# Designing a minibinder against a Chromatiaceae DUF4351 protein

The target, a DUF4351 domain-containing protein from Chromatiaceae: MATGFAARFTEQGRQQGETHLVLRLLNRRVGSVPDAYRQRIESLPVDQIETLGEDLLDFTGPADLEAWLARH

The starting binder, a 91-residue minibinder: SNEEAVANLTPEERQQNIEQLRAAGPLIGKLFRRTLERTGKSVDEVLEELLPAFEVFIEIAKEMGLTEEFRDEIELLEALKARVEAFRAAR

In silico complex, binder last:
Amino acid sequence: MATGFAARFTEQGRQQGETHLVLRLLNRRVGSVPDAYRQRIESLPVDQIETLGEDLLDFTGPADLEAWLARH
Amino acid sequence: SNEEAVANLTPEERQQNIEQLRAAGPLIGKLFRRTLERTGKSVDEVLEELLPAFEVFIEIAKEMGLTEEFRDEIELLEALKARVEAFRAAR
Repeated sequence: MATGFAARFTEQGRQQGETHLVLRLLNRRVGSVPDAYRQRIESLPVDQIETLGEDLLDFTGPADLEAWLARH
Repeated sequence: SNEEAVANLTPEERQQNIEQLRAAGPLIGKLFRRTLERTGKSVDEVLEELLPAFEVFIEIAKEMGLTEEFRDEIELLEALKARVEAFRAAR
């Protein structure tokens, strides 16, 4: 059924769009994100991207991102 | 350049960018609700904290060449900026 394929495609689009937004917010919060960390973040499932989006609001510097990635 | 990359997109690729960005919009609403719940701050205080998230969303739309498709969101951002400015001035 085309509905199941479209739902999977839309979920991938959401993951990509949310990741793009979250990475831009991270850059504003903690500065340039190292490429290795960016690649890790781009591979996170949607629920973890959304958790990062919530948690980054409390970040004060790059060490907070490093600690977050170590826990996830 | 970004302008060259946008100009070289097929119509299908452009539509995919629209859908990706639209799919990401609800995250801002989720962040707003969770911040309100977590902090207990006023609506205006939370809007002030999350204004950068709205700004980034619109920056992405502009970089993708999607200002017409996100015209309502751009107008909303301008209204939110005015509200936050009024809040700051009244505080």

The site is helical. Target L21, L25 and L57 offer nonpolar surface, and target G13, G17 and G53 leave room for close approach. The binder's helix 2 runs past acidic target residues E18, E50, E54 and D58, while its helix 3 faces basic target residues R24 and R28.

Every structure here, and every gain, loss or tie, is computed rather than measured. Each variant is compared with the parent, the best design up to that point. Swaps and unlabelled residues belong to the binder.

## 1. F57Y

Following F57Y, the binder is predicted to bind more strongly. In helix 3, F57 only grazes target L21, whereas Y57 packs against it. Tyrosine keeps the aromatic ring and adds a hydroxyl, and the closer fit may account for the gain. This variant becomes the parent.

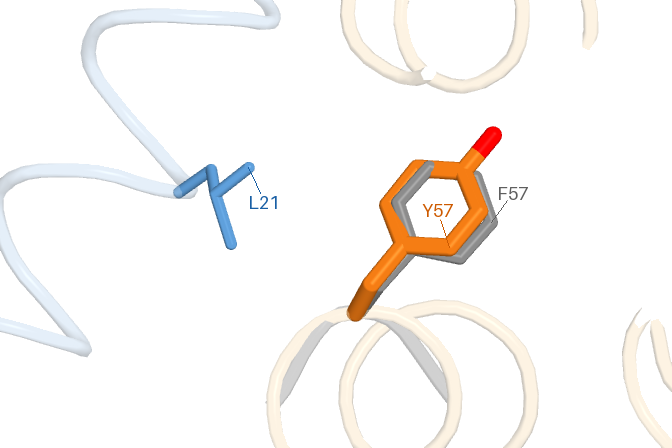
F57Y beside target L21, with the old side chain gray, the new one orange and target residues blue. Only one of the repeated predictions is pictured each time, with dashes for its possible hydrogen bonds; a bond that most other predictions lack is treated as absent in the text.

## 2. A23M + A24V + I28V

With A23M + A24V + I28V, the modelled complex is far less stable. M23 lies against target T10, where alanine met target R14. V24 adds target L21 to its contacts, but V28 nearly loses that leucine, and Q20's hydrogen bond to target Q16 disappears. Extra bulk may unseat helix 2, though no single swap can be blamed.

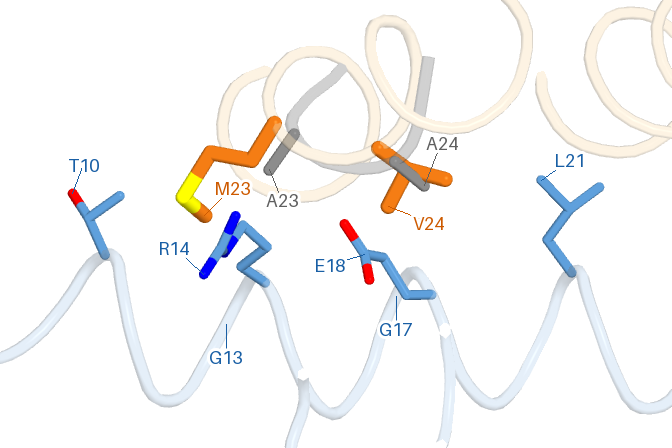
A23M and A24V near target T10, R14, G17, E18 and L21.

## 3. A89R

Predicted binding under A89R is preserved. Neither side chain makes a lasting target contact from this spot in helix 4, so the added charge has no evident partner. The parent stays.

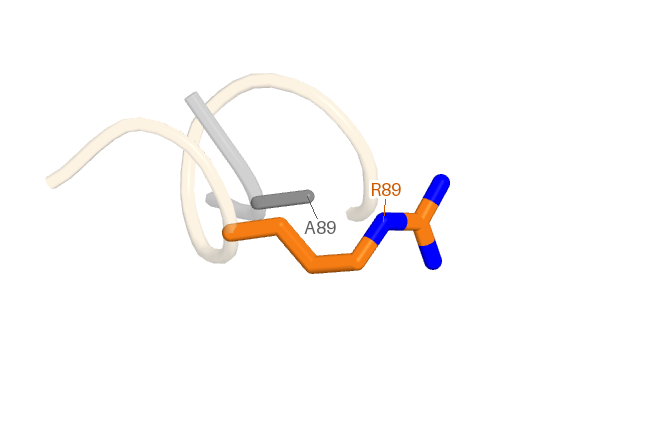
A89R, with no target residue close enough to draw.

## 4. M64R + L76E + L77Y

Assessed computationally, M64R + L76E + L77Y underperforms the parent. R64 hydrogen-bonds to target H20, which methionine only brushed, and positions 76 and 77 remain off the interface. Meanwhile, Y57 loses its packing on target L21, and K30 comes near the like-charged target R14. These changes may outweigh the new bond.

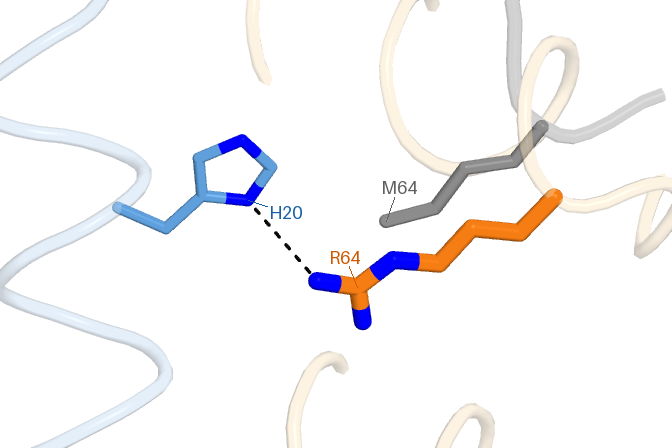
M64R beside target H20.

## 5. P52D

The computed verdict on P52D is essentially unchanged binding. P52 in helix 3 skims target R28, while D52 forms a salt bridge with target R29. An exposed ion pair may only repay the cost of shedding water. The swap is not kept.

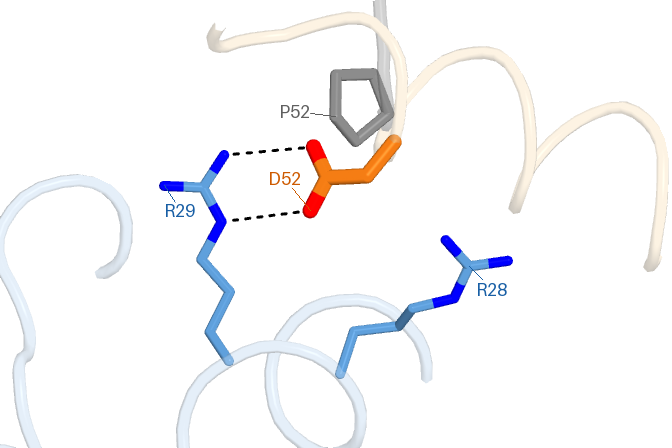
P52D near target R28 and R29.

## 6. L27K

Predicted affinity with L27K falls far below the parent's. L27 in helix 2 packs against target E18 and E50, so lysine might seem a natural match, yet the variant cannot be placed reliably on the target. Leucine probably supplies nonpolar packing that a charged tip cannot replace.

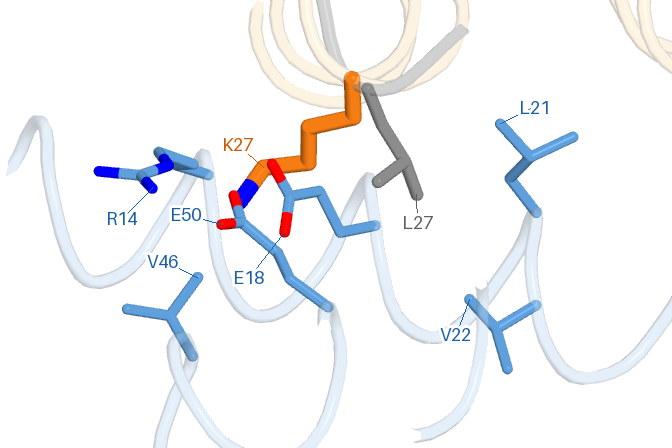
L27K laid onto the earlier design's pose, among target R14, E18, L21, V22, V46 and E50.

## 7. L31T

Following L31T, the binder is expected to bind much more weakly. L31 covers target G53 and E54. Threonine touches target E54 and L57 but leaves the glycine, and R38 loses its salt bridge to target D58. A short, polar side chain probably cannot fill the space above a glycine.

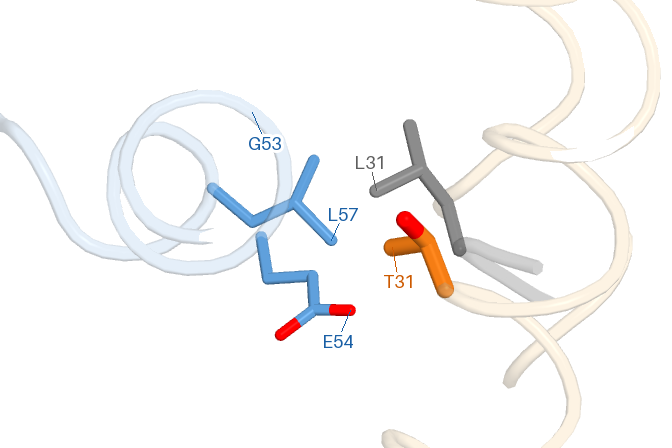
L31T near target G53, E54 and L57.

## 8. L27R

Assuming the binder acquires L27R, the complex is predicted to be far less stable. As with lysine, leucine's packing on target E18 and E50 gives way to an uncertain binding pose. A second basic side chain faring this poorly suggests that the position needs hydrophobic bulk, despite the nearby acids.

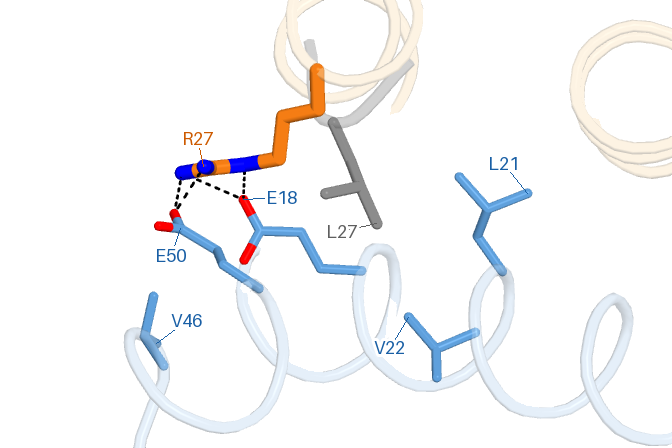
L27R among target E18, L21, V22, V46 and E50.

## 9. Q20H + K30N + L31H

Modelled binding under Q20H + K30N + L31H is severely impaired. The swaps replace a hydrogen-bond partner of target Q16, a salt-bridge partner of target E50 and the leucine over target G53. No dependable pose emerges, so their shares of the loss are unknown.

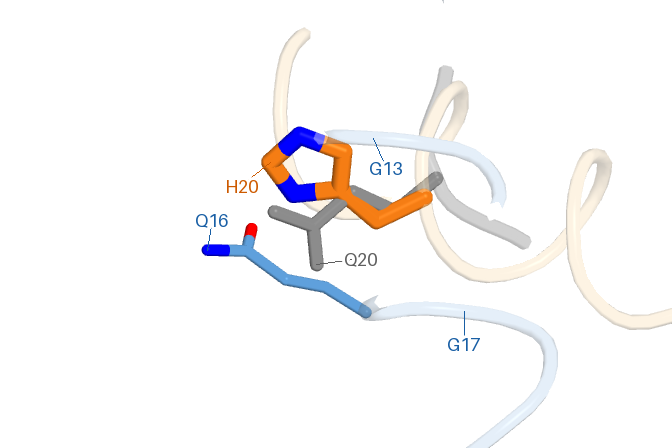
Q20H laid onto the earlier design's pose, beside target G13, Q16 and G17.

## 10. T35R

In the calculations, T35R outperforms the parent. T35 in helix 2 hardly reaches target L57, but R35 packs on it and forms a salt bridge with target D58. R38 switches its own bridge from target D58 to target E54. Arginine seems to suit this spot because its long stem covers the leucine while its tip reaches the acid. The new parent carries F57Y + T35R.

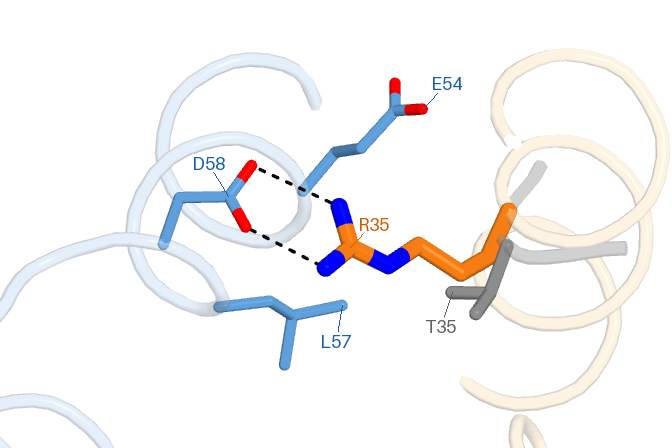
T35R near target E54, L57 and D58.

## 11. Q20N + P52D + E59W

The predicted verdict on Q20N + P52D + E59W is greatly reduced binding. The shorter N20 rests on target F9, giving up glutamine's packing and hydrogen bond around target Q16. W59 packs on target F5 and R24 but sacrifices salt bridges to target R24 and R28, while D52 gains one to target R28. Since P52D alone was neutral earlier, the other two swaps are likelier causes.

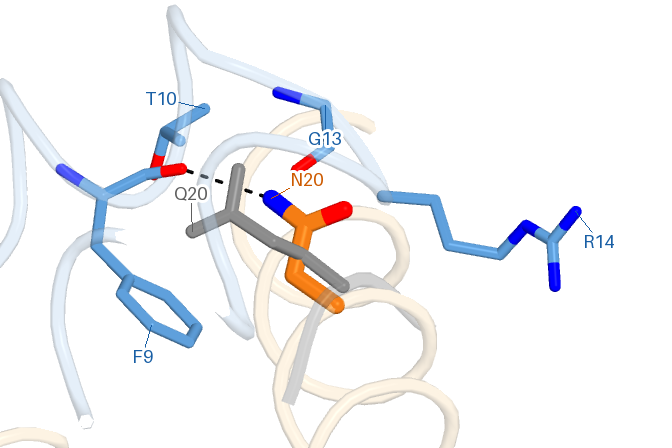
Q20N near target F9, T10, G13 and R14, with the old binder laid onto the new pose.

## 12. L76E

Computed affinity with L76E shows no real departure from the parent. Neither residue engages the target from helix 4, and the swap is not kept. This suggests that the loss in variant 4 owes more to M64R, L77Y or the combination.

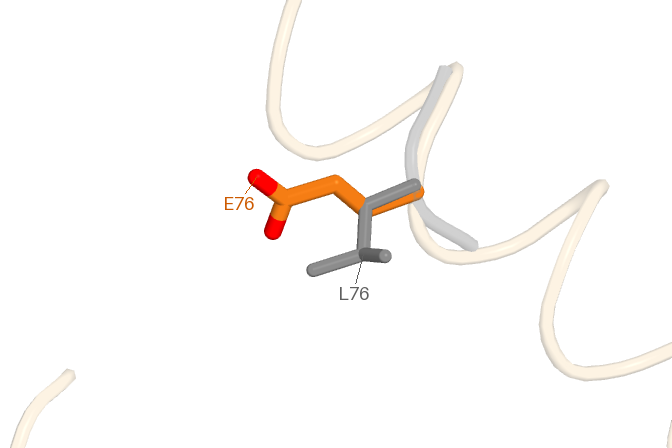
L76E, with no target residue close enough to draw.

## 13. A24Q

Following A24Q, the binder is predicted to bind more weakly. Q24 keeps alanine's contacts with target G17 and E18 and adds a hydrogen bond to the latter's backbone. However, Q20 loses its packing on target Q16 and G17 and its hydrogen bond. The larger side chain appears to displace its neighbour where the helices run close.

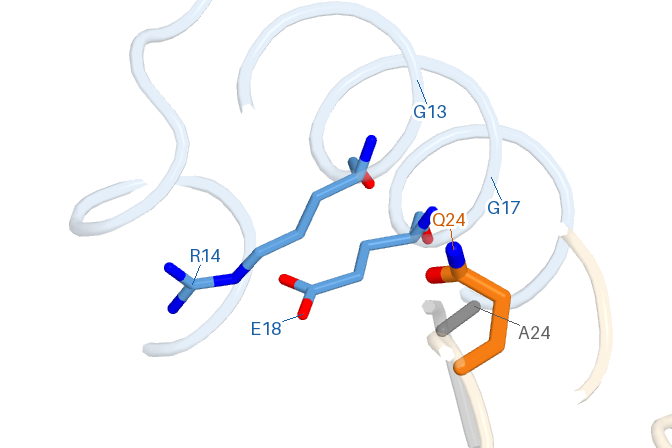
A24Q near target G13, R14, G17 and E18.

## 14. A23K

With A23K, the complex is expected to be much less stable. A23 sits against target R14, whereas K23 finds no stable contact. Q20 also loses packing on target Q16 and G17, as does Y57 on target L21. Both size and charge repulsion could contribute, and the earlier methionine variant also fits a preference for a small residue.

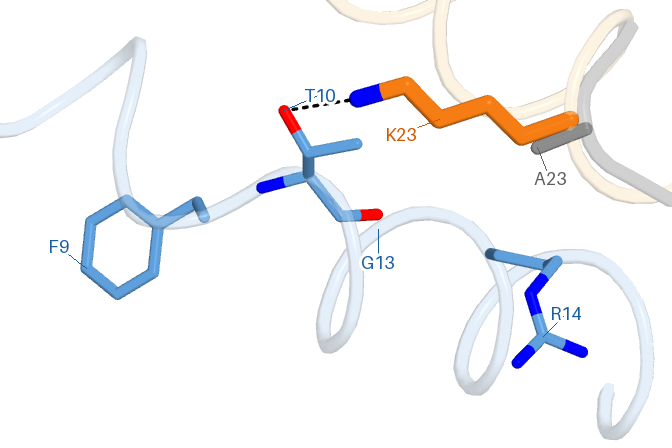
A23K near target F9, T10, G13 and R14.

## 15. R35K

Predicted binding under R35K is impaired. Lysine keeps the salt bridge to target D58 but loses the packing on target L57. Charge alone therefore seems insufficient, and arginine's broad, flat end may help it cover the leucine.

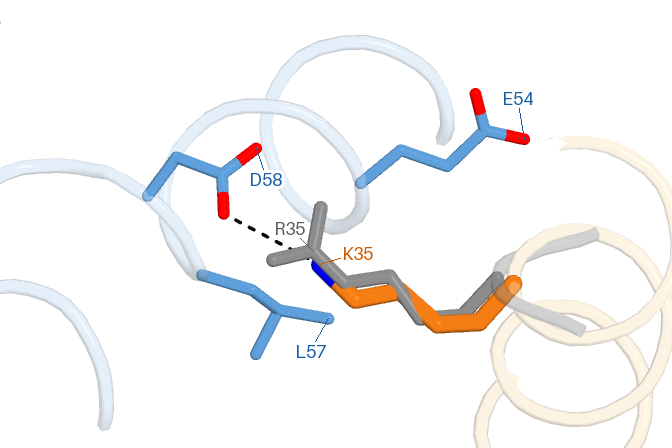
R35K near target E54, L57 and D58.

## 16. P26G + L51A + P52D

As modelled, P26G + L51A + P52D outperforms the parent. Positions 26 and 51 make no consistent target contact before or after, while D52 packs on target R28 and forms a salt bridge with it. Q16 gains contact with target F9, and A24 and L27 with target L21. A24 leaves target G17 and E18, and Y57 leaves target L21.

Removing two prolines and trimming a leucine may let the helices settle differently. No swap earns individual credit, particularly as P52D alone was neutral on an earlier parent. All three are carried forward.

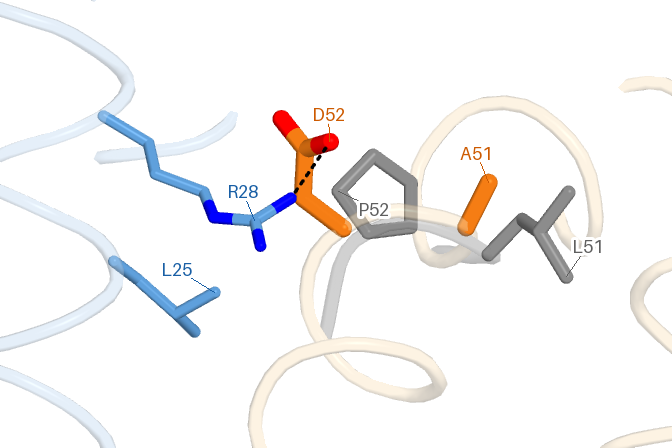
P52D and L51A near target L25 and R28.

## 17. L27R + R34Q + R35H

The computed verdict on L27R + R34Q + R35H is sharply reduced binding. In a shifted pose, R27 forms salt bridges with target E18 and E50 but loses leucine's packing on target L21. Q34 and H35 give up bridges to target E50 and D58, respectively. The causes cannot be separated, though the result agrees with both earlier basic swaps at position 27.

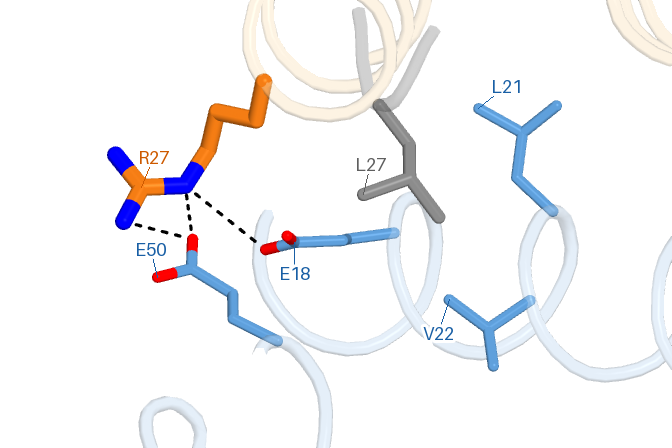
L27R among target E18, L21, V22 and E50.

## 18. Q16I + R35L + D52Y

Predicted affinity with Q16I + R35L + D52Y declines from the parent's. I16 still touches target F9. L35 retains packing on target L57, and Y52 spreads across target L25, R28 and R29, but the salt bridges from these positions to target D58 and R28 are gone. The added nonpolar surface apparently does not make up for them.

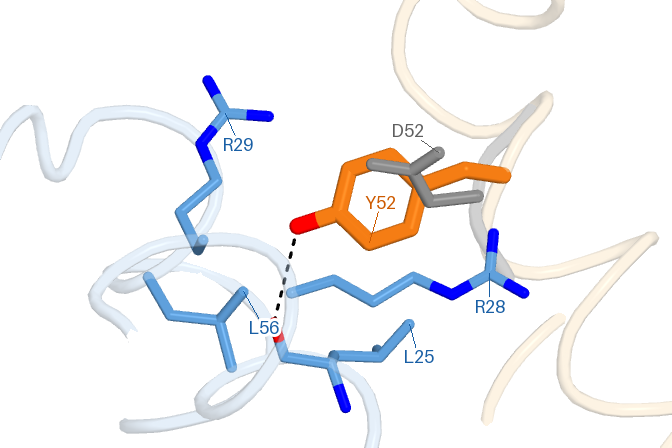
D52Y near target L25, R28, R29 and L56.

## 19. E49D

Following E49D, the binder is expected to bind about as strongly as before. E49 in helix 3 lies near the like-charged target D58. The shorter aspartate avoids it and only grazes target R29 and L57, while Q16 loses contact with target F9. These changes may be minor or may cancel, and the parent stays.

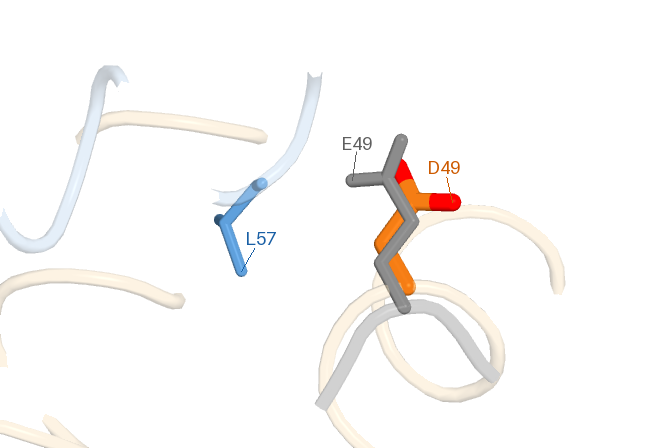
E49D beside target L57.

## The best design

Variant 16 is the best overall, carrying P26G + T35R + L51A + P52D + F57Y. Its interface is modelled with confidence, and its predicted binding is far better than the starting binder's.

Its sequence: SNEEAVANLTPEERQQNIEQLRAAGGLIGKLFRRRLERTGKSVDEVLEELADAFEVYIEIAKEMGLTEEFRDEIELLEALKARVEAFRAAR

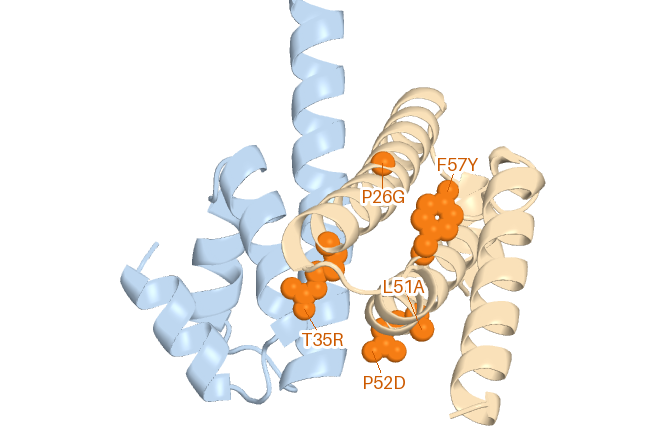
The final complex, with the target pale blue, the binder pale orange and side chains that differ from the start as orange spheres.

## What this target wants

On helix 2, the predictions favor leucine at 27, against target E18, L21 and E50, and at 31, over target G53 and E54. They favor alanine at 23 and 24 and arginine at 35, which meets both target L57 and D58. Q20, I28 and the basic K30, R34 and R38 also line the interface, though none is tested alone.

On helix 3, the best model places nonpolar L50, A53, V56 and I60 against target L57, L25, L21 and H20, respectively. Acidic D52, E55, E59 and E63 pair with target R24 or R28. Tyrosine at 57 is favored when introduced, although its packing on target L21 does not persist.

The predictions argue against a positive charge at 27, a small polar residue at 31, longer side chains at 23 or 24, and lysine at 35. The single swaps on helix 4 offer nothing, and a new hydrogen bond or salt bridge is a poor trade when it costs existing packing.